The target is the bacterial divalent-cation tolerance protein CutA: MAHALVITTTDSADVAGQLAEAAVRERLAACAQVLGPVTSTYRWQGRVETAQEFQVHFKTARPDELIAHLGAAHPYDEPELISVPITGGSPGYLAWLTAESGA

The starting binder is a 116-residue nanobody (VHH): EVQLVESGGGLVQAGGSLGLSCSASGLTVSDYAMGWYRQAPGKQREFVARIRSNGKTIYADTVKGRFTISRDNAKNTVYLQMNSLKPEDTAVYYCSSRQMSYGAYWGQGTLVTVSS

Backbone model:
Amino acid sequence: MAHALVITTTDSADVAGQLAEAAVRERLAACAQVLGPVTSTYRWQGRVETAQEFQVHFKTARPDELIAHLGAAHPYDEPELISVPITGGSPGYLAWLTAESGA
Amino acid sequence: EVQLVESGGGLVQAGGSLGLSCSASGLTVSDYAMGWYRQAPGKQREFVARIRSNGKTIYADTVKGRFTISRDNAKNTVYLQMNSLKPEDTAVYYCSSRQMSYGAYWGQGTLVTVSS
């Protein structure tokens, strides 16, 4: 089983919570953590801008299915939605991650 | 230049309904994730509803079942139908466009007051 950290970002704490709850309820992630507020710094329309946003960090054994779900549920057309491989961890935690997101 | 202009705000009794419009120029509303946010006095701006370019809709939990976002592509306009209004819905409502995780256009807002 491939374990991954999936990360997405939104400008609403309410939406971040909705995404976290739905992914765990659907067993597409074992857990989800809402982080924020964060300050995002980016280039937009030729200028460097900032915005307050919230990140959601998902731990999952099904990153491709989770990404498809999040892309469909996300309020943005082209959200930040990335996957980072988990290359190791404690055996008990990884086993739990698989059991709760392995469908 | 992109402009988003909200209209339809006003005073309404609790339990009533009100429809807001957001007229866009400089962008095509069907190409963007268009949305509504609101800001009550002394509070931070909060998400209300969004309609994605593909037509899917997303709502804040506090408005689900009462508010409906829609759009008319021929008129380049986005709507927010607000039903079963409560005093806590009192706020300035802003239209917004967002295609990506960053960068957005904002309207100047329209005031909605819900009296008991």

The site spans helices, strands and loops. Target residues G71 to D77 meet the binder's CDR2, while target Y42, W44, Q45 and Y76 to E80 meet CDR3. The binder's framework lies against target D11, S12, D14, V15 and Q18. The surface thus mixes acidic side chains with aromatic rings and accessible backbone.

Nothing here is assayed: all structures and effects on binding are computed predictions. Numbering is sequential along each chain and follows no antibody scheme. Residues belong to the binder unless marked as the target's.

## Candidate 1: R98D/G103S

For binding to CutA, R98D/G103S is predicted to be inconsequential. Aspartate gives up the R98 salt bridge to target D11 and only grazes target Y76, while S103 settles against target W44. Q99 also loses its backbone hydrogen bond to target D77. The changes may offset each other, or each may matter little. The start remains the working design.

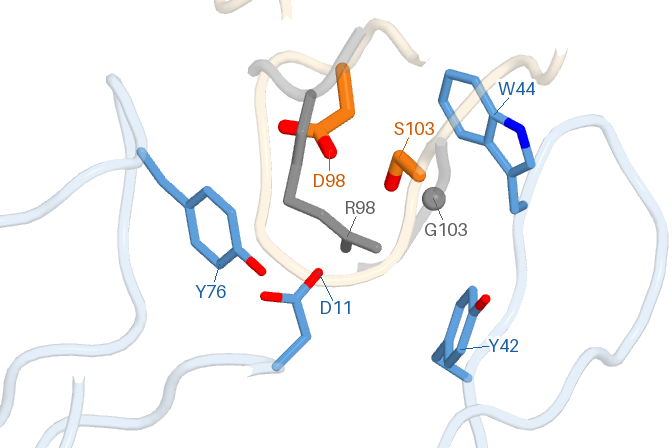
R98D/G103S beside target D11, Y42, W44 and Y76, with old side chains gray, new ones orange and target residues blue. Dashes in these pictures mark polar contacts in a single prediction; the discussion ignores those that don't recur across predictions.

## Candidate 2: Q99N/M100F

Q99N/M100F is modelled as affinity-preserving. N99 keeps the main-chain hydrogen bonds to target D77 and E78, which need no particular side chain, and F100 rests on target E78 as methionine does. Neither mutation is kept.

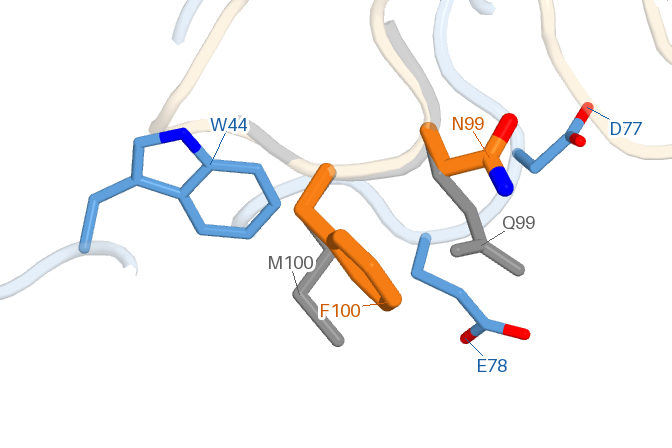
Q99N/M100F with target W44, D77 and E78.

## Candidate 3: S101D/G103A

Set against the working design, S101D/G103A is a predicted equivalent binder. D101 loses serine's hydrogen bond to the target E80 backbone and puts a negative charge near target E53 and E80. The new methyl of A103 meets target W44, possibly compensating. The working design is unchanged.

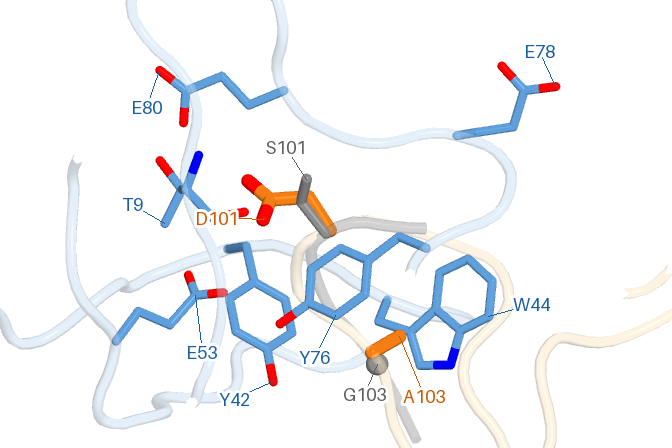
S101D/G103A near target W44, E53, Y76 and E80.

## Candidate 4: Y32H/I58T/Y59H

In the modelled complex, Y32H/I58T/Y59H binds less favorably than the working design and is dropped. Before mutation, Y32 skims target D77, I58 lies on target P75, and the Y59 backbone bonds to target Q18. The variant cannot be placed reliably, so a poorer hydrophobic fit between threonine and the proline is only a guess.

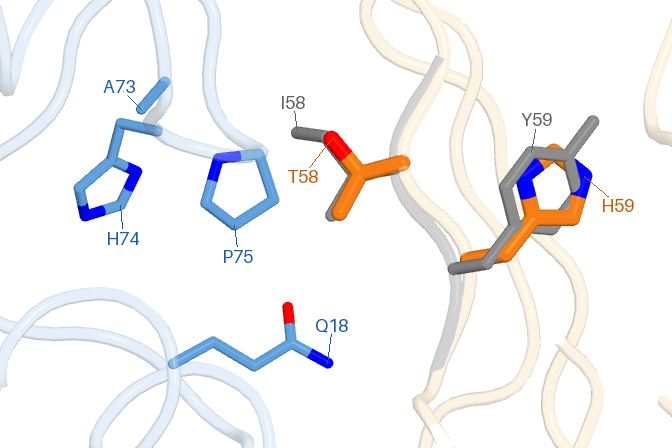
I58T and Y59H, laid onto the earlier design's pose, with target Q18, H74 and P75.

## Candidate 5: Y32F/G103R

The thing to know about Y32F/G103R is that it leaves the predicted strength of the interaction about the same. F32 stays at the fringe of target D77. R103 gains contact with target W44, while S101 loses its hold on target E80. Position 103 appears to have room for a long side chain, but the pair is not adopted.

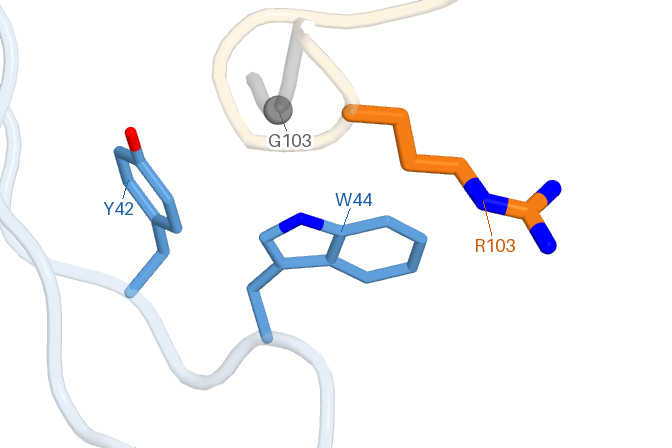
G103R beside target Y42 and W44.

## Candidate 6: R52F/Y102F

R52F/Y102F is computed to be harmful to binding and is discarded. R52 donates hydrogen bonds to the backbone of target G71, A72 and H74, lies against target P75 and forms a salt bridge with target D77. Phenylalanine can supply none of those polar contacts. That is a plausible cause, although the variant has no dependable pose and Y102, on target Y42, loses its hydroxyl too.

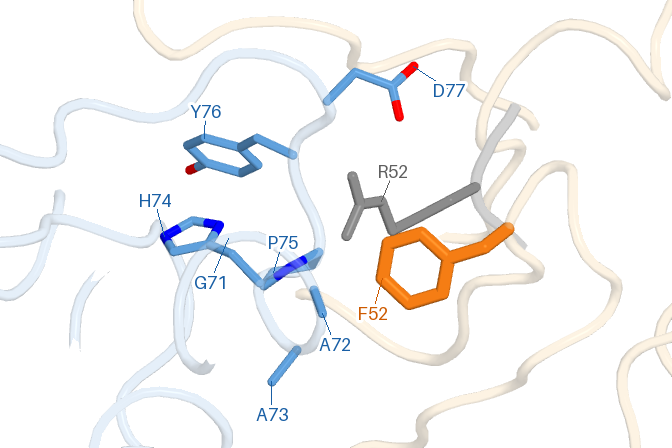
R52F with the target stretch from G71 to D77.

## Candidate 7: R52M/Y102L/Y105F

R52M/Y102L/Y105F is predicted to be affinity-lowering, and the working design stands. Methionine is long and flexible but lacks arginine's charge and hydrogen-bond donors. Y102L removes the ring that meets target Y42, and Y105F removes the hydroxyl available to target Q45. With the binding geometry uncertain, the three effects cannot be separated.

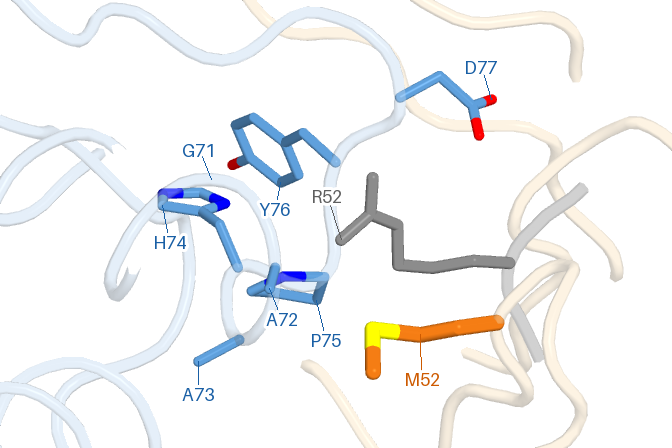
R52M alongside target G71, A72, H74, P75 and D77.

## Candidate 8: R52K/Q99K

Compared with the working design, R52K/Q99K is expected to be a weaker binder and is set aside. Again no trustworthy pose emerges. Q99 bonds to target D77 and E78 through its backbone, so suspicion falls more on position 52. Lysine keeps the charge there but lacks the broad guanidinium group that can reach several acceptors at once.

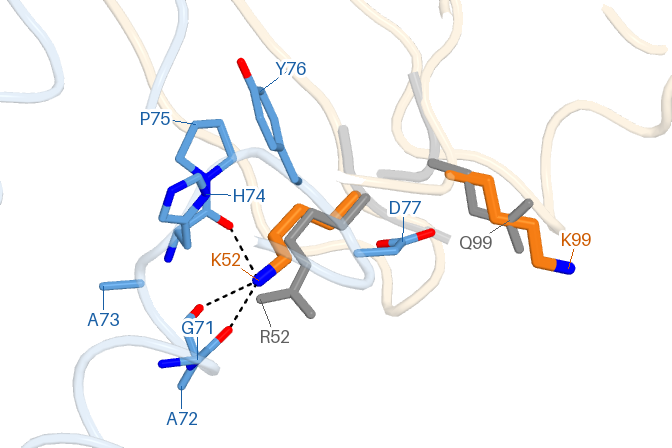
R52K/Q99K with target residues G71 through D77.

## Candidate 9: S53N/R98F/S101R

Modelled with CutA, S53N/R98F/S101R binds less favorably than the working design. The original residues all make polar contacts: S53 with target D77, R98 with target D11 and S101 with the target E80 backbone. The variant's placement is too uncertain to show what replaces them or which change hurts. None is carried forward.

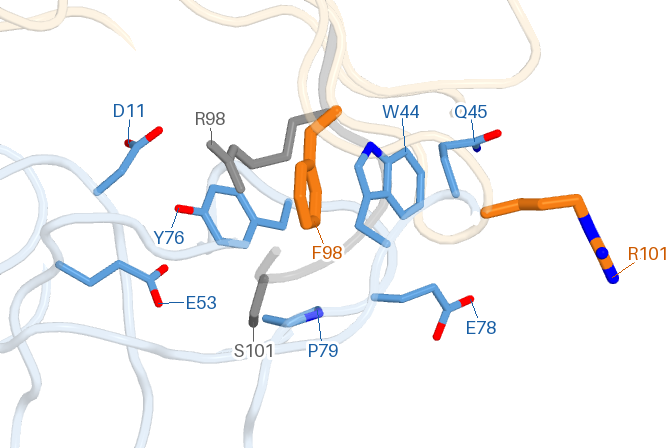
S101R and R98F, laid onto the earlier design's pose, near target D11, E53, Y76 and E78.

## Candidate 10: R98K/Q99Y

The main point about R98K/Q99Y is that it greatly strengthens the predicted interaction. K98 stays against target Y76 but has no salt bridge to target D11, and Y99 loses the backbone bonds to target D77 and E78. Elsewhere, R52 gains packing with target Y76 and S101 loses it with target E80. These contacts, mostly losses, do not explain so large a gain. The variant becomes the working design.

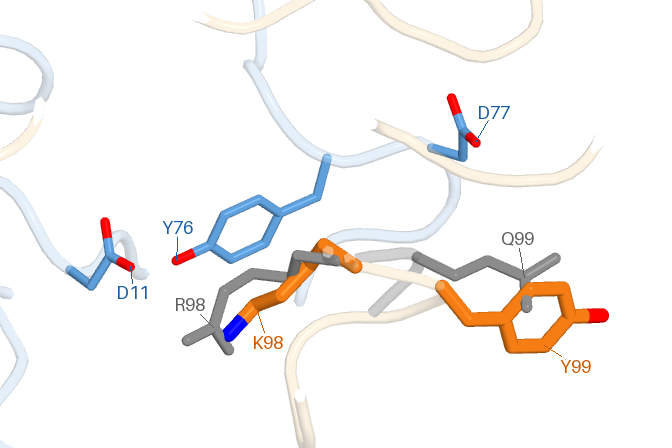
R98K/Q99Y with target D11, Y76 and D77.

## Candidate 11: Y59S/Y99R

For predicted binding, Y59S/Y99R is harmful. S59 retains the backbone bond to target Q18, and R99, like tyrosine, hardly reaches target D77 and E78. I58 gains contact with target V15, but R52 comes off target Y76 and K56 off target A72. The cost may therefore be indirect, through how CDR2 sits. Both tyrosines stay.

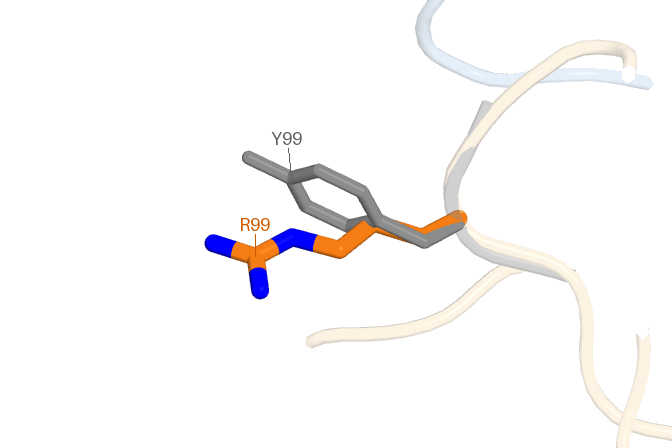
Y99R, with no target residue near enough to draw.

## Candidate 12: I58F/K98R

I58F/K98R is computed to be affinity-lowering and is not kept. F58 spreads from target P75 onto target A73 and H74, and R98 regains the salt bridge to target D11. Meanwhile, K56 loses packing with target A72, and D61 with target Q18. The larger ring may displace its neighbors, though the pair does not isolate that effect. Added contacts need not make a better design.

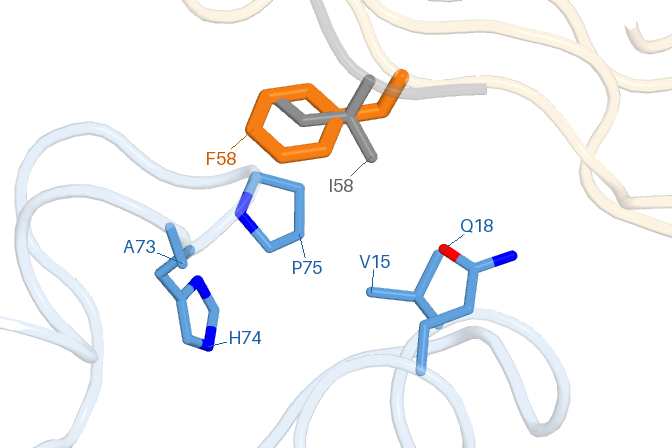
I58F among target V15, Q18, A73, H74 and P75.

## Candidate 13: Y102N/G103T

Next to the working design, Y102N/G103T is a weaker binder in the predictions. N102 still touches target Y42 and T103 meets target W44, but R52 leaves target Y76 and S101 loses its bond to the target E80 backbone. Asparagine may offer too little surface to stand in for an aromatic ring. The pair is dropped.

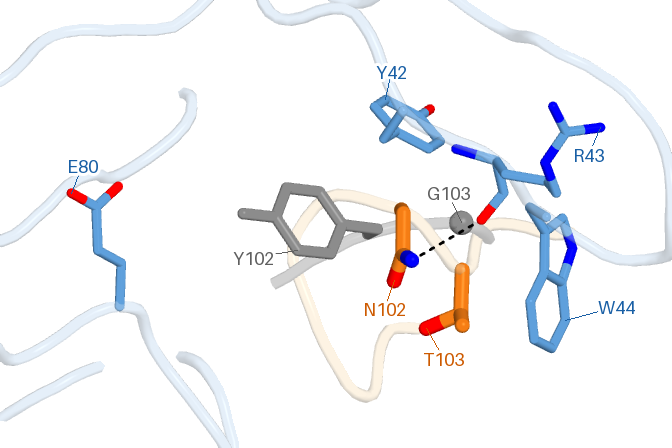
Y102N/G103T near target Y42, W44 and E80.

## Candidate 14: R52K/M100G

In the computed complex, R52K/M100G binds less favorably than the working design, which is retained. K52 keeps the hydrogen bonds to the backbone of target G71, A72 and H74, but loses the salt bridge to target D77 and the packing with target Y76. This suggests that lysine cannot span the whole site. Glycine also gives up most of the M100 contact with target E78, so either mutation may contribute.

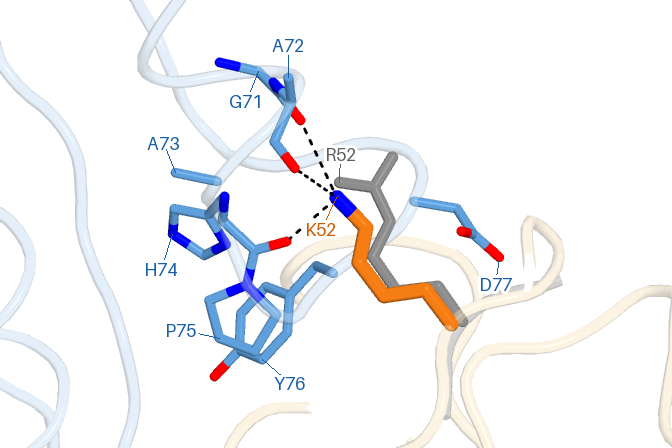
R52K beside target G71, A72, H74, Y76 and D77.

## Candidate 15: S53T/K98R/M100R

What matters about S53T/K98R/M100R is that it strengthens the modelled interaction. T53 keeps both kinds of hydrogen bond to target D77 and, with its extra methyl, also presses against that residue. R98 restores the salt bridge to target D11. R100 lies along target E78, where positive charge should suit, although no salt bridge appears.

Elsewhere, F47 trades target S12 for target P75, and R52 loses its bond to target A72 while closing on target D77. No single mutation can take the credit, and all three enter the working design.

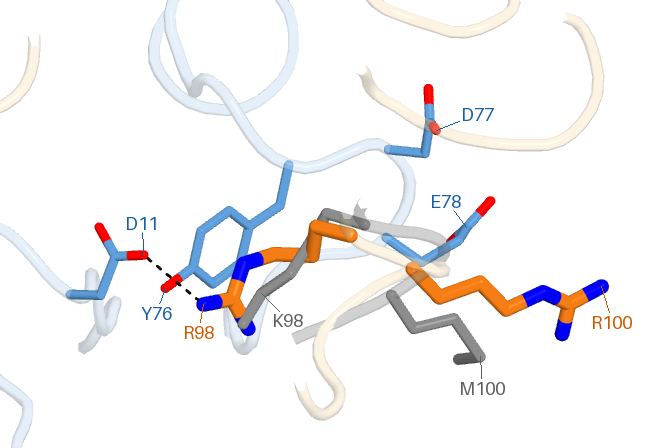
K98R and M100R with target D11, Y76, D77 and E78.

## Candidate 16: T53S/K56I

T53S/K56I is predicted to be very harmful to binding and is rejected. S53 preserves the hydrogen bonds to target D77 but loses threonine's packing, and I56 scarcely reaches target A72, where lysine rests. A shorter, uncharged residue at 56 may suit this acidic target poorly, though the contact changes look modest for so steep a fall.

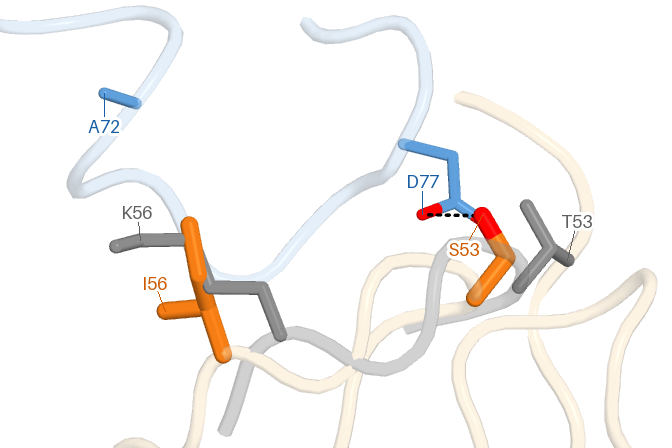
T53S/K56I with target A72 and D77.

## Candidate 17: R52K/Y99S

R52K/Y99S is modelled as sharply affinity-lowering. K52 again loses the salt bridge to target D77 and the contact with target Y76. Y99, which in the current working design rests on target W44, gives way to a serine that recovers the backbone bonds to target D77 and E78. Neither those bonds nor a new salt bridge from R100 to target E78 appears to make up the loss. R52 and Y99 stay.

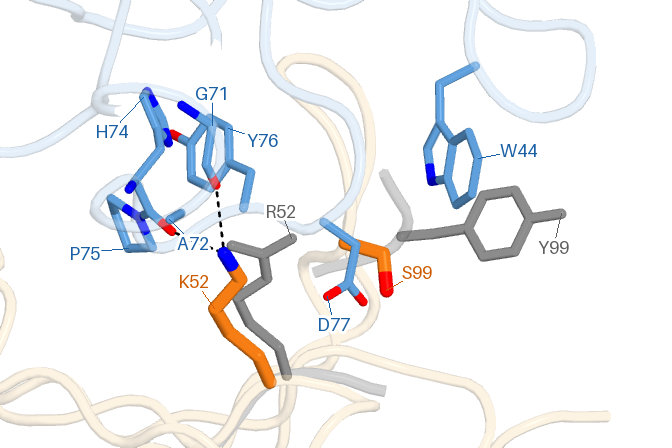
R52K/Y99S with target W44, H74, P75, Y76 and D77.

## Candidate 18: K56R/A104G

Set against the working design, K56R/A104G is a stronger predicted binder. R56 keeps the positive charge and the contact with target A72. G104 just brushes target W44, whereas alanine has no steady target contact. The clearest change is at Y102, which now meets target S40 and E53 and hydrogen-bonds to the latter. Glycine may let CDR3 settle more closely, but its effect is not isolated. Both mutations are adopted.

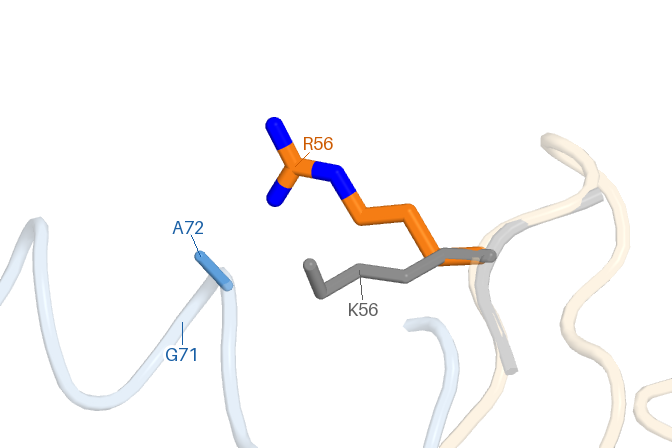
K56R beside target G71 and A72.

## The final design

The best design overall is candidate 18: EVQLVESGGGLVQAGGSLGLSCSASGLTVSDYAMGWYRQAPGKQREFVARIRTNGRTIYADTVKGRFTISRDNAKNTVYLQMNSLKPEDTAVYYCSSRYRSYGGYWGQGTLVTVSS

It differs from the start by S53T/K56R/Q99Y/M100R/A104G, with position 98 back at arginine. It is predicted to bind far better than the start, and its interface is modelled with confidence.

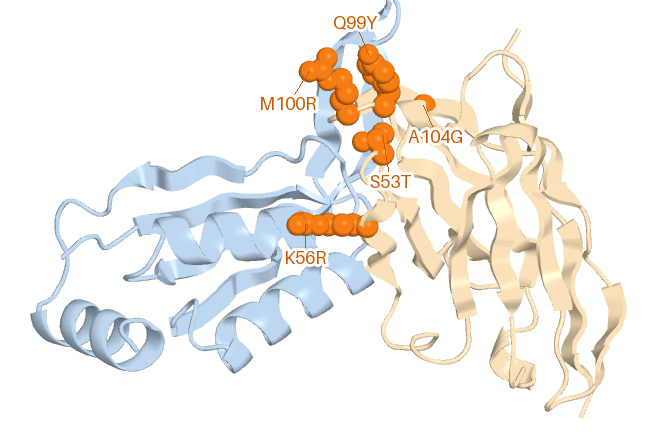
The whole final complex, with the target pale blue, the binder pale orange and side chains that differ from the start as orange spheres.

## What CutA wants from a binder

The predictions favor a CDR2 that grips target G71 to D77. Arginine at 52 is central, reaching both backbone carbonyls and the target D77 carboxylate. Around it, the preferred residues are threonine at 53 for hydrogen bonding and packing with target D77, a long basic side chain at 56 over target A72, and isoleucine at 58 on target P75. A33, Y37, F47, R50 and D61 also contact the target, but are never varied.

In CDR3, the favored combination puts basic residues at 98 and 100 near target D11 and E78, and glycine at 104. Tyrosines cover the aromatic patch: Y99 on target W44, Y102 across target S40, Y42 and E53, and Y105 at target W44 and Q45. The salt bridge from 98 seems dispensable in some settings, and extra contact from 103 to target W44 brings no evident benefit.

Because every candidate carries several mutations, these preferences are inferred from combinations. The predictions argue most consistently against replacing R52, even with lysine. They also disfavor variants that strip the ring from Y99 or Y102, exchange I58 for threonine or phenylalanine, or pair serine at 53 with isoleucine at 56.